Redesigning a minibinder against an acetyl-CoA C-acyltransferase domain

The target is an acetyl-CoA C-acyltransferase domain protein from Actinomycetes: MFKDQIVDAAYAEAGIGPEDISLAEVYDLSTALELDWYEHLGLCAKGEGEQLLRSGATTVGGRVPVNASGGLACFGEAIPAQAIAQVCELTWQLRGQAGDRQVEGARVGITANQGLFGNGSSVIVAR

The starting binder has 63 residues: SNEEARQAAKLDLLERILPILPHVMSGEYDPEREADRAARRRVMDLMMRLAALTPGVGAIRLN

Computed backbone of the complex, before any changes:
């Protein structure tokens, strides 16, 4: 799947694995899309996305918060801009600049975005 | 090296985007105001330049 391919390439480029991720920002037009990204990011085994969500692991204060921003819809029609906005949120988080959204222990973040017609992106941001 | 220069370029673009983006995304953005339209054009240009350096997959190391 293209989602696995882009995420695996991002991990390879950064020289890290899913166990290193402190937080993530994913395209979450629906809950099903969000759960799908949990699995493709390697945050849980395939088919276990709902279990990961129900455990609370992906909430603020959990093991690997996802979408502490609340999800980013602002530049929706400009897919590269959506992807860069995710990077900006991770940057604010890693610098302790997220205010009320701040994730404790934010050190390494990963983005996951998919555009129209199956385009996608994944960027790792680290201090 | 070429990779070091590329990483520095990514970080430079990101640093230029970060201070502009909050206002452009906010409810305070006013499309009737030339300064706001200019800020939006600037941040979009910077975002596209950064996206070109991270085409679908990438890593950014913060200072």
């Amino acid at each position: 799947m293209f989602k696995d391919q882009i995420v695996d390439a991002a991990y390879a480029e950064a020289g890290i694995g899913p166990e290193d991720i402190s937080l993530a920002e994913v395209y979450d037009l629906s809950t099903a899309l969000e759960l799908d990204w949990y699995e493709h990011l390697g945050l849980c085994a395939k088919g276990e996305g709902e279990q990961l969500l129900r455990s609370g692991a992906t909430t603020v204060g959990g093991r690997v918060p996802v979408n502490a921003s609340g999800g980013l819809a602002c530049f929706g029609e400009a897919i590269p801009a959506q992807a860069i906005a995710q990077v900006c949120e991770l940057t604010w988080q890693l610098r302790g600049q997220a205010g009320d959204r701040q994730v404790e222990g934010a050190r390494v973040g990963i983005t996951a975005n998919q555009g129209l017609f199956g385009n996608g992106s994944s960027v790792i941001v680290a201090r | 090296s070429n990779e070091e220069a590329r990483q520095a370029a990514k970080l430079d673009l990101l640093e230029r985007i970060l201070p502009i983006l909050p206002h452009v995304m906010s409810g305070e953005y006013d499309p009737e105001r030339e300064a706001d339209r200019a800020a939006r054009r600037r941040v979009m240009d910077l975002m596209m330049r950064l996206a070109a350096l991270t085409p679908g997959v990438g890593a950014i190391r913060l200072n």

Every structure and effect described here is a model's prediction, not verified by measurement.

What is the expected affinity change for M25F+G58I? The binder's M25 rests on target C74 and F75, and its G58 makes backbone hydrogen bonds to target S122 and I124. The prediction is a large decrease, with no reliable binding pose. A branched side chain may crowd the paired strands, though the rigid ring at 25 could also be responsible.

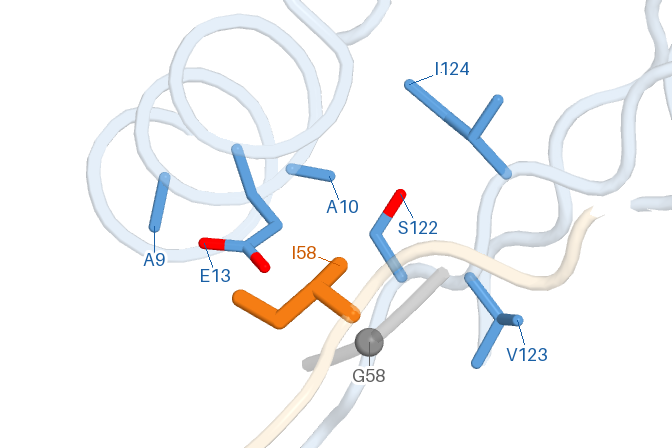
G58I near target S122, V123 and I124, with the old side chain gray, the new one orange and target residues blue. Throughout, dashed lines are the polar contacts of just the one model drawn; the text follows the consensus of the predictions, so the two can differ.

Is L21I+L50K predicted to gain affinity? In the binder's two helices, L21 touches target F75 and C88, and L50 touches target I84. No, modelled affinity falls sharply, and the binder finds no dependable placement. Lysine brings charge to a greasy contact, while isoleucine branches closer to the backbone and may fit differently.

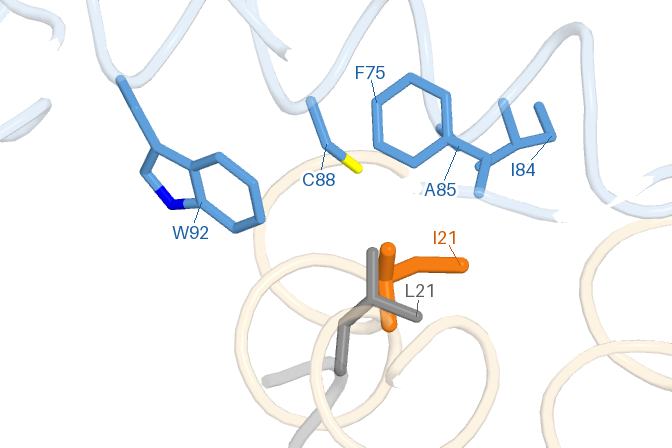
L21I beside target F75, C88 and W92.

Would G58Y+L62I hurt how the binder sticks? G58 pairs with the target's strand, while L62 nestles among target T91, L94, V125, A126 and R127. Yes, it's predicted to hurt badly, leaving no convincing complex. A second bulky residue at 58 suggests limited room there, but reshaping the well-surrounded L62 may also be costly.

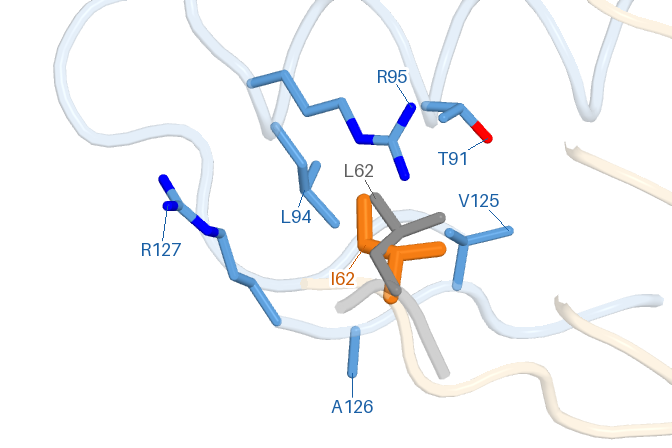
L62I among target T91, L94, V125 and A126.

Would L21E+A59P disrupt binding? L21 lies against target F75 and C88, and A59, in the binder's strand, against target E13 and A14. Yes, predicted binding is severely disrupted, and the pose becomes uncertain. Both are plausible causes: glutamate puts charge on a nonpolar surface, and proline constrains the backbone in ways strands seldom tolerate.

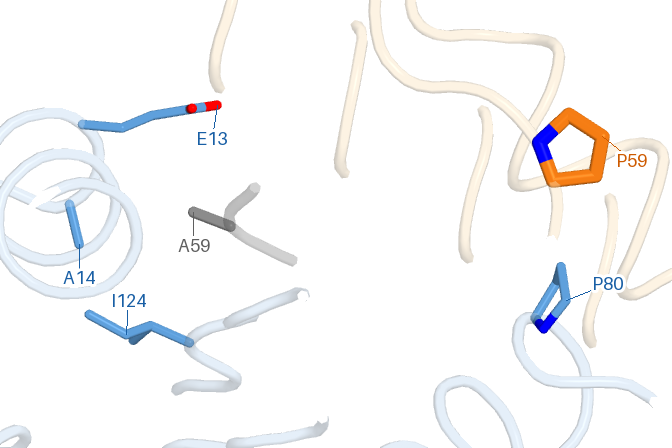
A59P near target E13 and A14, with the variant laid onto the earlier design's pose.

How should affinity change with M47R+G56S? The binder's M47 covers target F75, A81 and I84, and its loop residue G56 hydrogen-bonds to the backbone of target S122. A steep drop is expected, with no trustworthy pose. Arginine probably suits that hydrophobic patch poorly, and the loop may need glycine's flexibility.

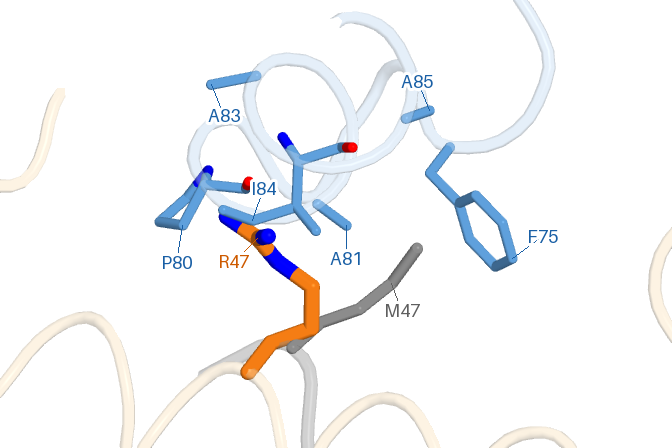
M47R near target F75, A81 and I84, with the variant laid onto the earlier design's pose.

Does L18M+V57A raise affinity? L18 sits on target C88, T91 and W92, and V57 on target I6, A9 and A10. No, predicted affinity is about unchanged, and the starting design remains the running best. Both new residues keep the same partners, presumably because both stay nonpolar. Elsewhere, binder R6 and K10 gain salt bridges to target E13 and binder I17 reaches target I84, which binder L50 and A51 let go.

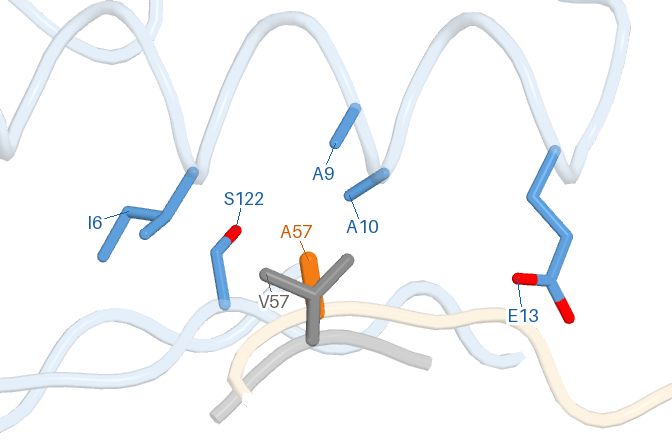
V57A beside target I6, A9 and A10.

Would L50D+T54F weaken the binder's hold? L50 leans on target I84, which the loop residue T54 only grazes. Yes, the model predicts a much weaker hold and cannot settle on a pose. Charge at 50 is again a suspect, although phenylalanine may also be too large for the loop.

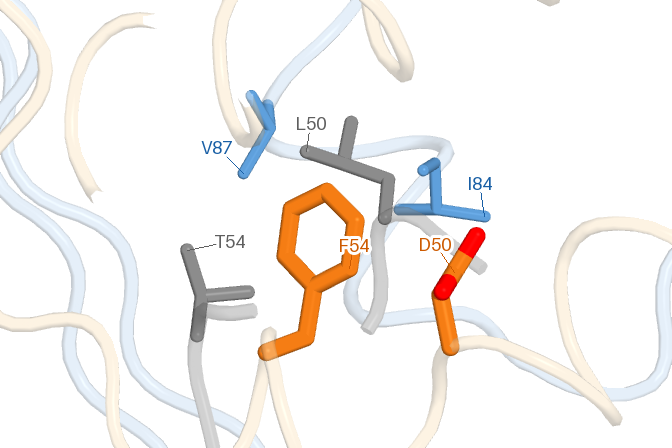
T54F and L50D near target I84 and V87.

Would G58S+A59V disturb binding? G58 bonds to the backbone of target S122 and I124, and A59 touches target E13 and A14. No, it enhances predicted binding, and this pair becomes the running best. S58 keeps the hydrogen bonds and adds contact with target V123, V59 keeps alanine's partners, and binder M47 picks up target A85. Serine seems small enough to fit, and valine favors strands, but their contributions cannot be separated.

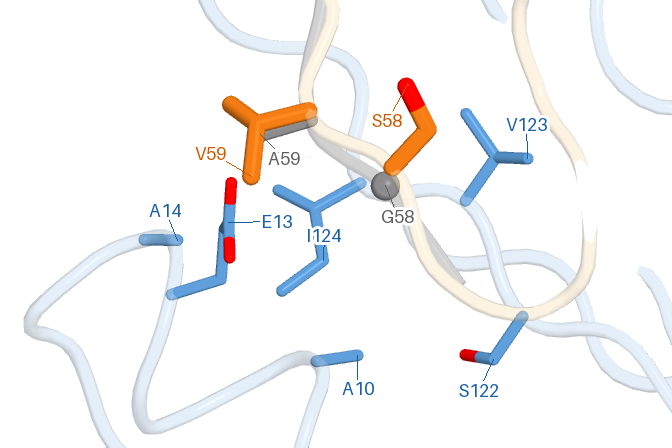
G58S and A59V near target E13, A14, S122, V123 and I124.

What change in affinity is expected from M47Q+I60Y? In the running best, M47 contacts target I79, A81, I84 and A85, while I60 lies on target V123 and pairs with the backbone of I124 and A126. A large loss is expected, with no credible pose. Glutamine may be too polar for its patch, or tyrosine too big for the strand's position.

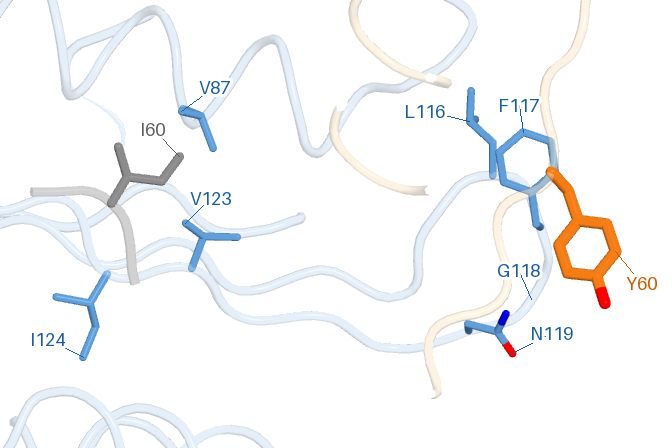
I60Y near target V87, V123 and I124, with the variant laid onto the earlier design's pose.

Is V57Y+V59H a gain for affinity? V57 faces target I6, A9 and A10, and V59 faces target E13 and A14. No, it reduces predicted affinity. Y57 trades I6 for E13, H59 adds target I124, and binder E3 sits near the like-charged target E13. The rings may be too bulky beside this target helix, though the contacts alone do not explain the decline.

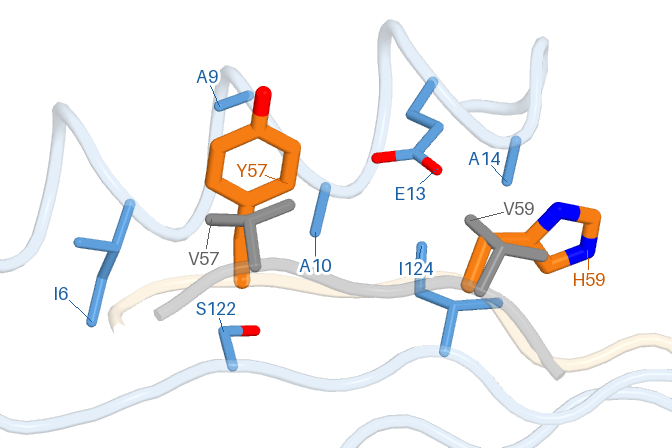
V57Y and V59H beside target A9, A10, E13 and A14.

Would I17D+M44L hurt the interaction? The binder's I17 just brushes target I84 and C88, and its M44 meets target P80. Yes, it's predicted to hurt greatly, and no clear pose emerges. Aspartate next to nonpolar residues could destabilize the interface or the binder's own helix, but this round does not clear M44L.

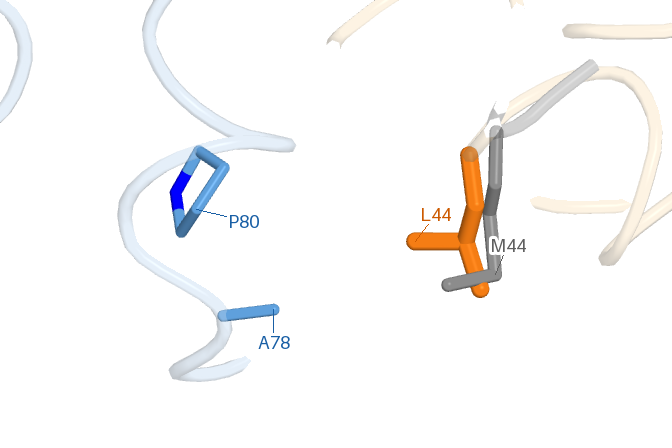
M44L near target A78 and P80.

Would M47W+V59I disrupt the complex? M47 spans target I79, A81, I84 and A85, and V59 touches target E13 and A14. Yes, modelled binding is far weaker. W47 shifts to target A83, I84 and V87, and I59 adds target I124. Binder L21 and V43 now reach target I84, while L50 and A51 lose it, suggesting that the large ring displaces the binder's second helix.

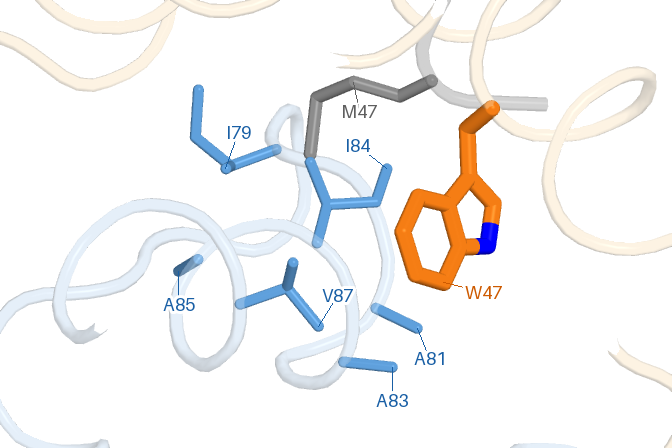
M47W among target A81, A83, I84 and V87.

What is the expected effect of L18M+L50R on affinity? L18 rests on target C88, T91 and W92, and L50 on target I84. The model gives a large decrease and no reliable pose. L18M was tolerated earlier in different company, so arginine is the likelier cause, consistent with the other charged replacements at 50.

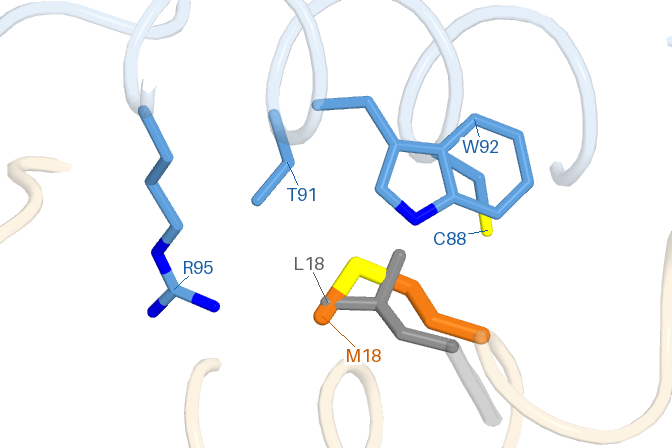
L18M beside target C88, T91 and W92.

Does T54L+V57G improve affinity? T54 scarcely reaches target I84, while V57 packs against target I6, A9 and A10. Yes, predicted affinity improves, and both replacements join G58S+A59V in the running best. L54 now contacts target V123, which S58 gives up, and G57 only skims valine's former partners. Binder L62 also gains target R127. Leucine probably supplies useful hydrophobic contact and glycine may ease the turn into the strand, though neither was tried alone.

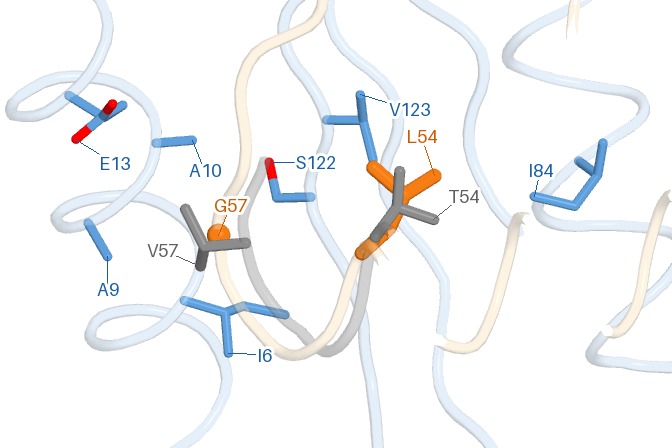
V57G and T54L near target I6, A10, I84 and V123.

Would P19D+G27E hurt how the binder sticks? Neither P19, in its first helix, nor G27, in a loop, steadily touches the target. No, the model suggests no real effect, and the running best stays. The new acidic side chains also make no lasting contact, which probably explains why charge is tolerated here.

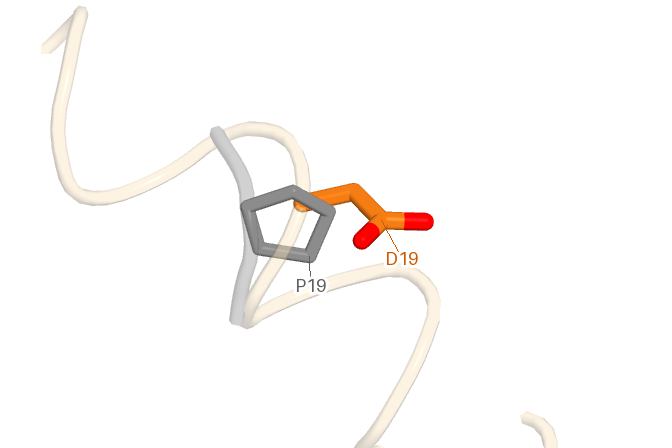
P19D, with no target residue close enough to be drawn.

Would L18E+M25F disrupt binding? L18 covers target C88, T91 and W92, and M25 touches target F75. Yes, predicted binding suffers heavily. E18 keeps W92, hydrogen-bonds to it and forms a salt bridge with target R95, but loses C88 and T91, while binder E15 loses its own bridge to R95. F25 moves to target A81, and binder M44 and A51 lose their packing. The new polar bonds apparently cannot repay the lost hydrophobic fit, though M25F may share the blame.

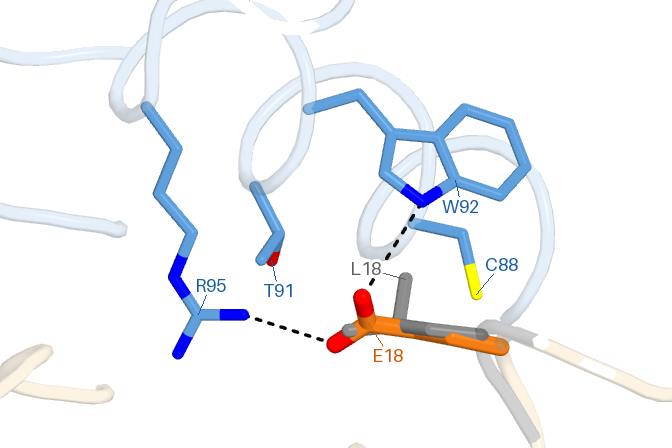
L18E beside target C88, T91, W92 and R95.

The best design overall carries T54L+V57G+G58S+A59V and is predicted to bind far better than the start, with a confidently modelled interface: SNEEARQAAKLDLLERILPILPHVMSGEYDPEREADRAARRRVMDLMMRLAALLPGGSVIRLN

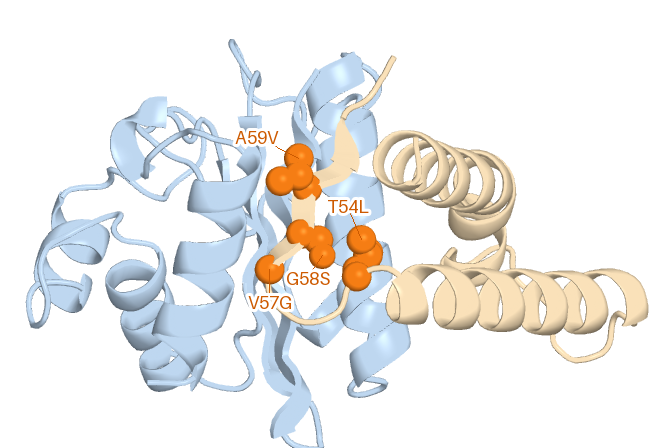
The final complex, with the target pale blue, the binder pale orange and side chains that differ from the start as orange spheres.

For this target, the predictions favor hydrophobic helices joined to a pairing strand. Binder L14, L18, L21, P22 and M25 cover the target surface around F75, V87, C88, T91 and W92, with binder E15 bridging to target R95. Binder M44, M47, M48, L50 and A51 cover target P80, A81, I84 and A85. Leucine and methionine suit these patches, whereas every variant with charge at 17, 18, 21, 47 or 50, or a ring at 25 or 47, fares much worse.

Binder G56, S58, I60 and L62 supply backbone hydrogen bonds to target S122, I124 and A126. Here the model prefers leucine at 54, small residues at 57 and 58, and valine at 59, with I60 and L62 retained. Bulky rings and proline in the strand look best avoided, and added charge seems safest away from the interface, as at 19 and 27. Since all replacements came in pairs, these preferences for individual positions remain inferences.